# Side-chain swaps in a minibinder against immunity protein Imm1

The site on immunity protein Imm1 posed a mixed chemical problem. Its loops and strands set acidic and basic side chains beside tyrosines, leucines and alanines, so a binder had to cover nonpolar surface without burying charged groups unpaired.

Target sequence: MLKGAEAVFAKEHSGSPLLLASREAVDRMIDALMGGHPHGEMAKLTSLDRETLPSGEPDHEFLVGVDPDGKVGIVCFADAEASFVPKGVAVREEVTYMLLTYPRDFLESPEIPIDLVRRATKEFVHSGGLRPTCIEWQEEPY

Starting minibinder, 87 residues: MLETEEATVALIFPDGSEINFVVKLDKKTGEVVKAWLEDDDGLISISLQSLKKLLRKHPDATVIVIDENGKTRIMKPEDMVKIIRLR

In silico complex, binder last:
């Protein structure tokens, strides 16, 4: 039985992360992000179903960002080897999404429709933290 | 059993602005095994991949590391990237 994922996107989540154990919880998280400020907000997700590194830290990170005005968003999967973003279809080549006060820059037109953000996030959670297969990925430069 | 020490890190840009982090260093290897971004309201856990990207974005910055005893080291961002443990 999968435990799900933890999400952090507001100050209160730093000591008490939001638990994502259902498709409905994922949709509620994304809806909460969509109701945020227009500069694009982002959540950091980690799966509880992956083994930790020897340090005790997660071996991965899944970032989920939304831009309600553009009806697009981004996902970013990172592990020890690389980080990946979608081969997106949106016109913006460079974008910045905010995880609290942390600006995360993305290059190479990585944005995708919100419906695909929802689908990818649900797959991440329900696969036990694997990189979603519903996305055509490109590796982030550098 | 992994033994670590905390250090504070300042990334200082040419215009004089800075970003501050807290890191945990492996005592045996000196590698960075965990990082937090420091802001006015506290610490935000960030991934080591995000730290690496931030460092690589700003090759002209200066990195100042201050250990638990107040001892300082100065290095280039690329030197800190080399000591990030991703596995």
């Amino acid at each position: 039985m999968l435990k799900g994922a933890e999400a952090v996107f507001a100050k209160e989540h730093s000591g008490s992360p939001l638990l994502l154990a259902s498709r409905e919880a994922v949709d509620r998280m994304i809806d909460a992000l969509m109701g945020g400020h227009p500069h694009g907000e982002m959540a950091k997700l980690t799966s509880l179903d992956r083994e930790t590194l020897p340090s005790g830290e997660p071996d991965h990170e899944f970032l989920v960002g939304v831009d309600p005005d553009g009806k697009v968003g981004i996902v970013c999967f990172a592990d020890a080897e690389a980080s990946f973003v979608p081969k997106g279809v949106a016109v913006r080549e460079e974008v910045t999404y905010m995880l609290l006060t942390y600006p995360r820059d993305f290059l190479e037109s990585p944005e995708i429709p919100i419906d695909l953000v929802r689908r990818a996030t649900k797959e991440f959670v329900h696969s036990g933290g694997l990189r979603p297969t519903c996305i055509e990925w490109q590796e982030e430069p550098y | 059993m992994l033994e670590t020490e905390e250090a504070t890190v300042a990334l200082i840009f040419p215009d004089g602005s800075e970003i501050n982090f807290v890191v945990k260093l492996d005592k045996k290897t000196g590698e960075v095994v965990k990082a937090w971004l420091e802001d006015d309201d506290g610490l935000i856990s960030i991934s080591l991949q995000s730290l690496k990207k931030l460092l690589r974005k700003h090759p002209d910055a200066t990195v100042i590391v201050i250990d638990e005893n107040g001892k300082t080291r100065i290095m280039k961002p690329e030197d800190m990237v080399k000591i990030i443990r991703l596995r």

All structures and outcomes here were computed from models of the complex, and none was measured.

At the start, the binder's first helix lay against target A78, D105, E140 and Y142, while its third and fourth strands met target S55, E57, L100 and Y102. Each round applied swaps to the baseline, the best binder design up to that point.

## 1. L37→F + S50→T + R87→P

This combination was predicted to bind far worse than the start. Binder L37 had rested on target Y102, helix residue S50 had grazed target E61 and Y102, and the terminal R87 had formed a salt bridge with target E81. Proline cannot supply that charge, but the variant could not be placed reliably, and no single swap could be blamed.

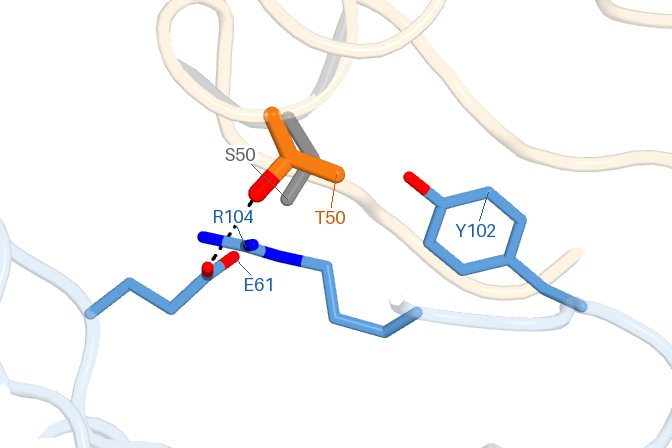
S50→T near target E61, Y102 and R104, with the old side chain gray, the new one orange and target residues blue. Each close-up shows one of several predicted models, with close polar atoms joined by dashes; the text follows the consensus of the predictions, so the two can differ.

## 2. L54→I

The L54→I variant was a far better predicted binder and became the baseline. Leucine at this helix position had made no consistent target contact, whereas isoleucine packed against target Y102. Binder I19 also reached that ring, binder S45 gained a backbone hydrogen bond to target S14, and binder Q49 met target D79. Branching closer to the backbone may have seated the helix more snugly.

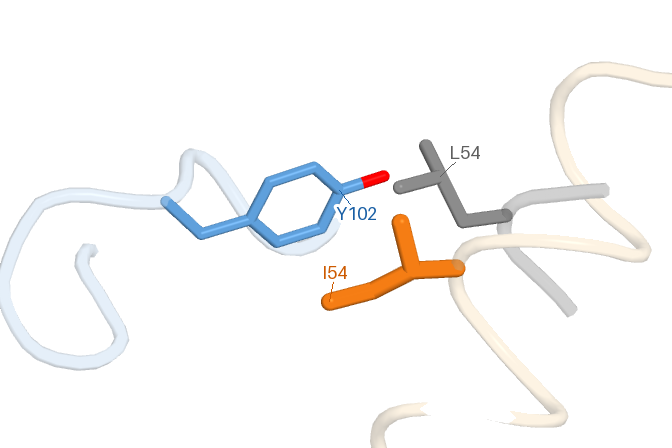
L54→I beside target Y102.

## 3. I44→D + K53→E + H58→V

Together, these swaps were predicted to be harmful. Reversing the charge at binder position 53 replaced a salt bridge to target E140 with two acids close together. Binder V58 lost histidine's hydrogen bond to target Y102, and binder D44 traded packing on target K11 and L100 for a hydrogen bond to S14. Repulsion was a plausible cause, though it was not isolated.

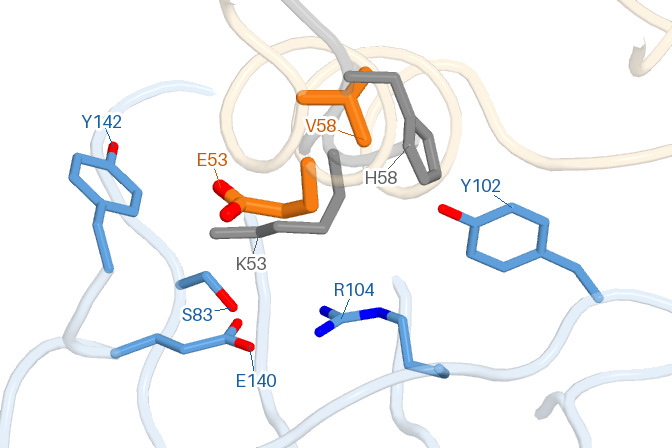
K53→E and H58→V with target S83, Y102, R104, E140 and Y142.

## 4. L37→H + I44→W + S47→D

This variant was a poorer predicted binder. Binder H37 lay against target Y102, and W44 kept isoleucine's partners. In a binder loop, D47 gained a salt bridge to target R104 but put negative charge beside target E61, serine's former hydrogen-bond partner. The binder shifted, perhaps in response, although the other swaps may have contributed.

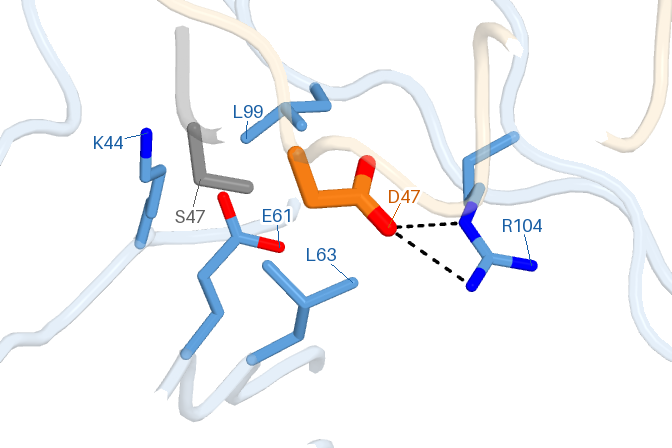
S47→D among target K44, E61, L63, L99 and R104.

## 5. I54→F

With I54→F, the design was predicted to bind far worse. Phenylalanine still touched target Y102, but binder S45 lost its hydrogen bonds to target S14 and K44, and binder K53 lost one to target S83. The larger ring probably disturbed the surrounding fit.

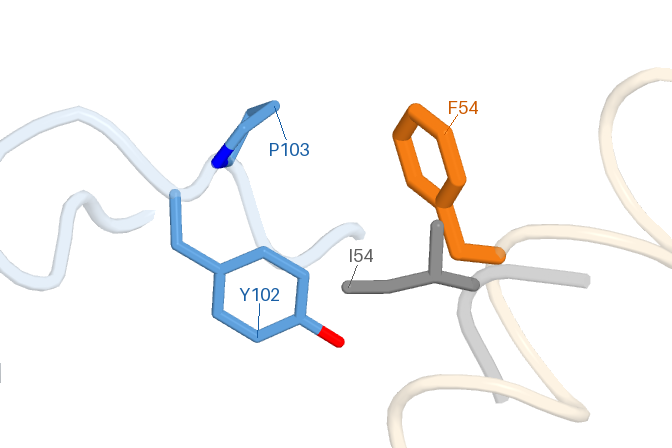
I54→F beside target Y102 and P103.

## 6. T4→I

T4→I was predicted to be harmless but brought no gain, so the baseline stood. Neither side chain, on the binder's first strand, made a lasting contact with the target.

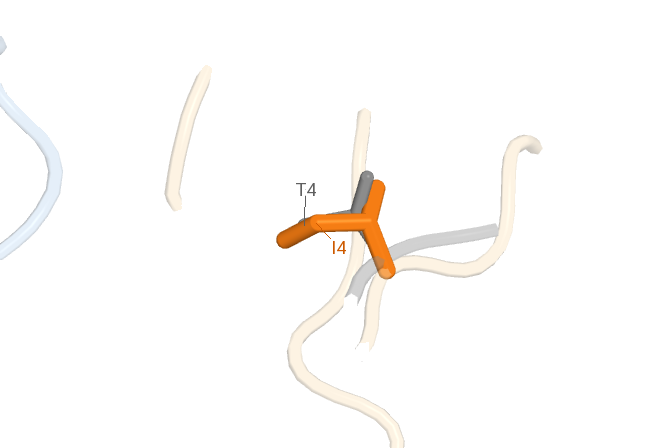
T4→I, with no target residue near enough to draw.

## 7. K57→S

K57→S was predicted to be very harmful, and no dependable binding arrangement emerged. From the binder helix, lysine had packed against target D105 and Y142 and formed a salt bridge with the aspartate. Serine has neither its reach nor its charge, and either loss could have mattered.

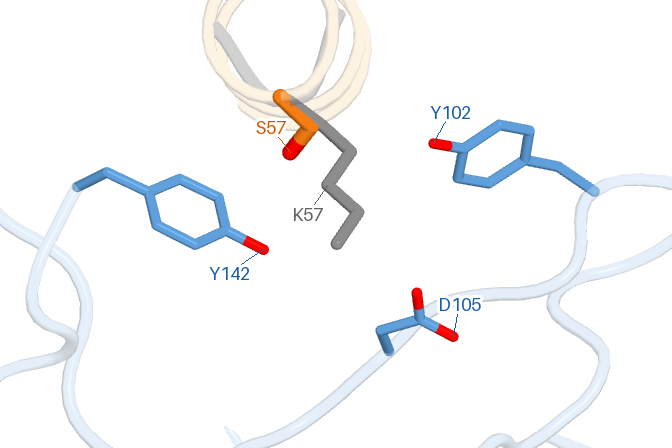
K57→S laid onto the baseline's pose, with target Y102, D105 and Y142.

## 8. D39→N

The D39→N variant was predicted to bind about as well as the baseline and was not kept. This binder loop residue stayed against target T101 but lost its salt bridge to target K11, suggesting that the charge pair contributed little.

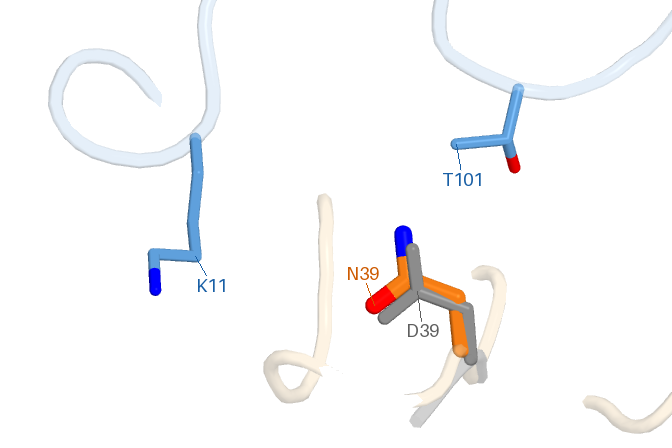
D39→N near target K11 and T101.

## 9. L86→H

L86→H gave a far poorer predicted binder. Leucine in the binder's tail had packed against target A80, whereas histidine only brushed target L53 and A80. Binder R87 also lost its packing on that alanine. A more polar, flat ring appeared ill suited to this small nonpolar patch.

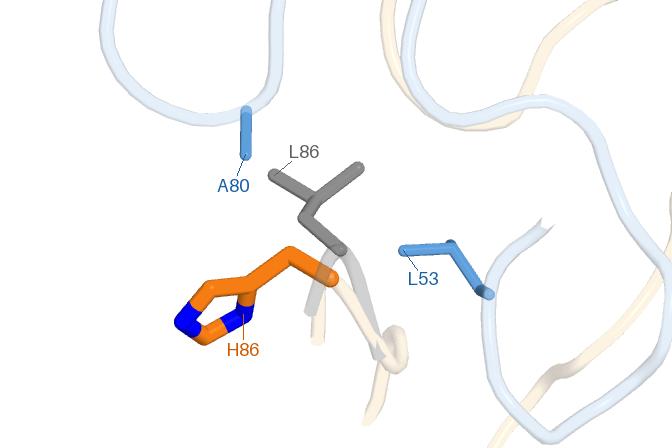
L86→H near target L53 and A80.

## 10. R56→V

R56→V was predicted to be harmless, and the baseline was unchanged. Valine preserved this helix position's packing on target Y142. The salt bridges from binder D39 to target K11 and from binder K57 to target D105 both disappeared, so losing the latter was unlikely to explain round 7 by itself.

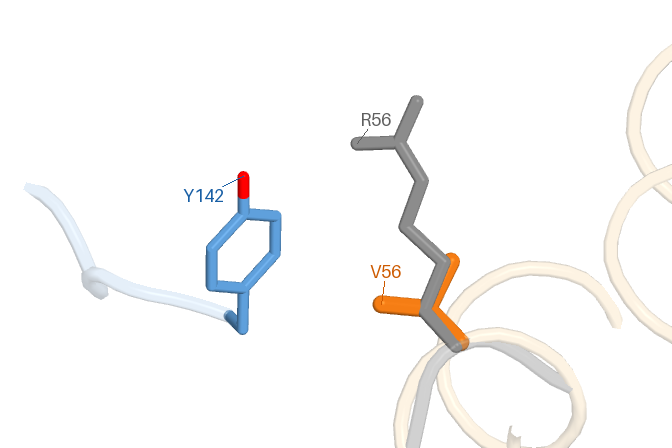
R56→V beside target Y142.

## 11. S45→L

The S45→L variant was predicted to bind far worse. Serine, on the binder's fourth strand, had made a hydrogen bond to target K44 and a backbone one to target S14. A bulky nonpolar group may not have fitted this polar spot, but the modelled complex was too uncertain to show new contacts.

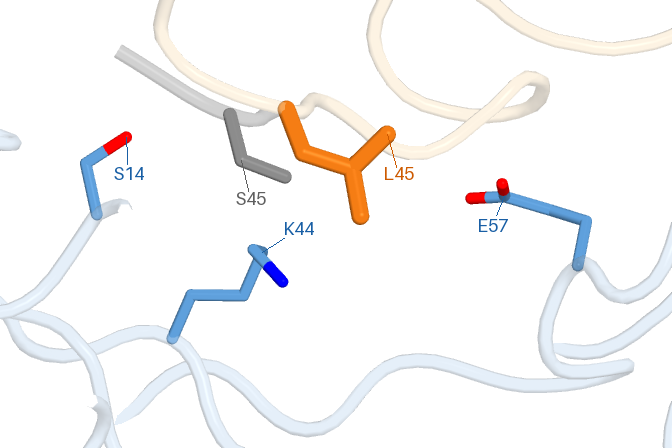
S45→L with target S14, K44 and E57.

## 12. K52→R

K52→R was predicted to be helpful and joined L54→I in the baseline. Lysine, on the binder helix, had only skimmed target A80 and E81. Arginine hydrogen-bonded to the backbone of target D79 and A80, although binder K53 lost its bond to target S83. Since the charge was unchanged, the gain probably came from the broad guanidinium group, which can donate to several carbonyls at once.

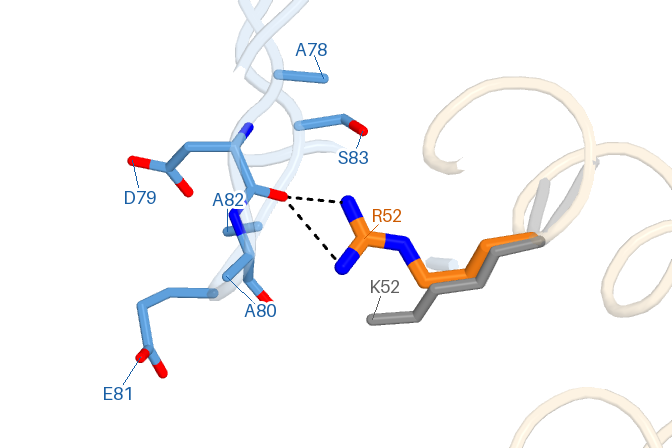
K52→R alongside target residues A78 through S83.

## 13. Q49→N + K53→R + L86→V

These swaps produced a far poorer predicted binder, with no trustworthy placement on the target. Binder Q49 had bonded to the backbone of target D59 and packed against target H60, A78 and D79. Binder K53 had engaged target R104, E140 and Y142, and binder L86 had covered target A80. Each swap preserved chemical class, which pointed to length or shape without revealing which position was responsible.

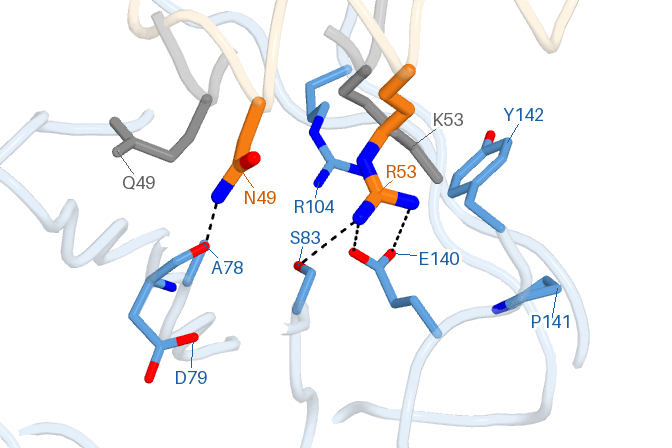
K53→R and Q49→N with target A78, D79, S83, R104, E140 and Y142.

## 14. V33→N

With V33→N, predicted binding was about the same, and the swap was not carried forward. Both side chains, on the binder's third strand, rested on target S55. The backbone hydrogen bond from binder S45 to target S14 was lost at no evident cost.

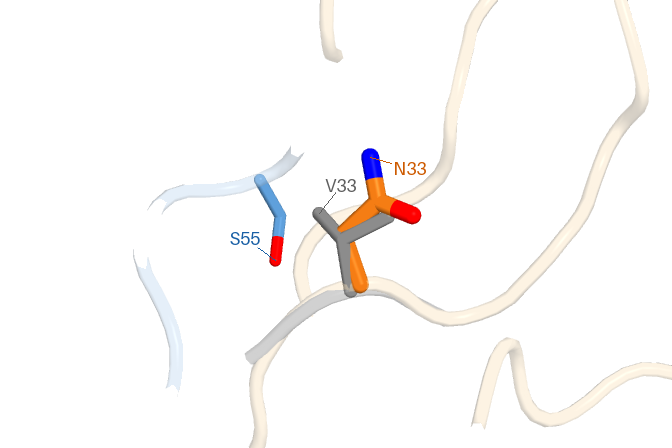
V33→N beside target S55.

## 15. D39→Y

D39→Y was predicted to be harmless and left the baseline in place. Tyrosine packed against target K11 where aspartate had formed a salt bridge, and binder L43 gained a backbone hydrogen bond to target S14. As in round 8, the position did not seem to need a charge.

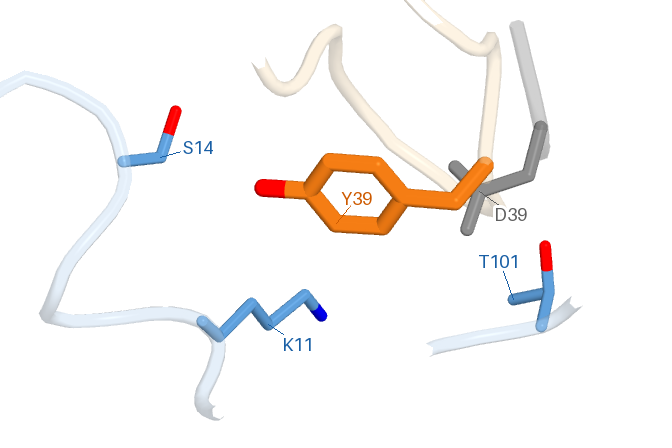
D39→Y with target K11, S14 and T101.

## 16. S47→W

S47→W was predicted to be very harmful. Serine had contacted only target E61, while tryptophan spread across target L53, P58 through E61, A78 and D79. However, the binder moved, and its Q49 lost both the hydrogen bond to target D59 and the packing on target H60. The indole seemed to win its contacts by displacing a well-placed neighbor.

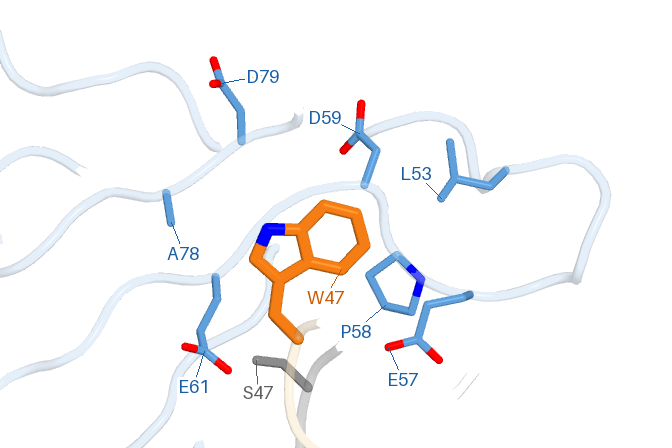
S47→W among target L53, P58, D59, E61, A78 and D79.

## 17. I19→R + I44→E + K53→Y

This combination was predicted to bind better and became the baseline. Binder Y53 gave up lysine's salt bridge to target E140 but removed a positive charge from beside target R104. It packed against target Y102, R104 and Y142 and hydrogen-bonded to the backbone of target D105.

On the binder strands, R19 kept contact with target Y102, and E44 retained target L100 but not K11. Binder L37 also settled against target Y102, and binder R52 reached target A82. An aromatic ring plausibly suited the cluster of tyrosines and arginine, but the gain could be credited only to the three swaps together.

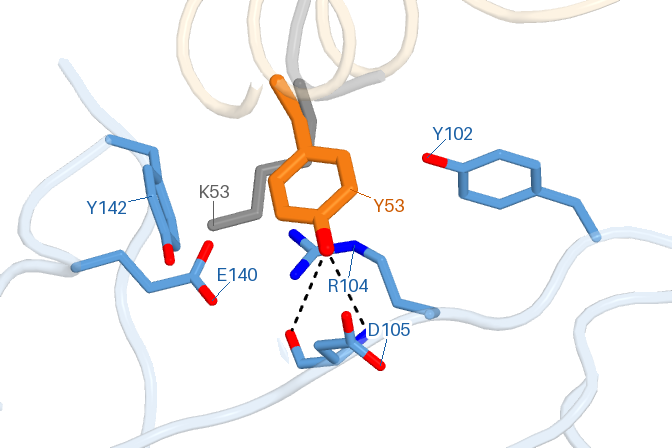
K53→Y with target Y102, R104, D105, E140 and Y142.

## The resulting design

The best design came from round 17 and carried I19→R + I44→E + K52→R + K53→Y + L54→I. It was a far better predicted binder than the start, with a confidently modelled interface.

Final sequence: MLETEEATVALIFPDGSERNFVVKLDKKTGEVVKAWLEDDDGLESISLQSLRYILRKHPDATVIVIDENGKTRIMKPEDMVKIIRLR

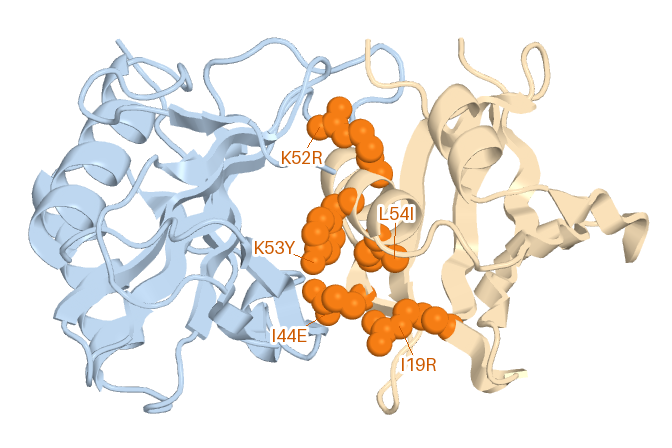
The whole final complex, with the target pale blue, the binder pale orange and side chains that differ from the start as orange spheres.

## What the predictions favored against Imm1

The binder's first helix carried much of the interface. Single swaps favored isoleucine over leucine or phenylalanine at position 54, against target Y102. They also favored arginine at 52, facing the backbone of the target's D79–A82 loop, and long lysine over serine at 57, beside target D105 and Y142. Binder Y53 and Q49 had less direct support, and R19 and E44 were tested only in combination.

Outside the helix, the predictions favored small polar serines at binder positions 45 and 47, next to target K44 and E61, and leucine at 86 against target A80. Binder positions 4, 33, 39 and 56 tolerated the swaps tried.

The predictions argued against bulk at binder positions 45, 47 and 54, against histidine at 86 and, less certainly, against acids facing target E61 or E140. Several salt bridges proved dispensable in the models, and side chains of fitting size and shape appeared to matter more than extra contacts.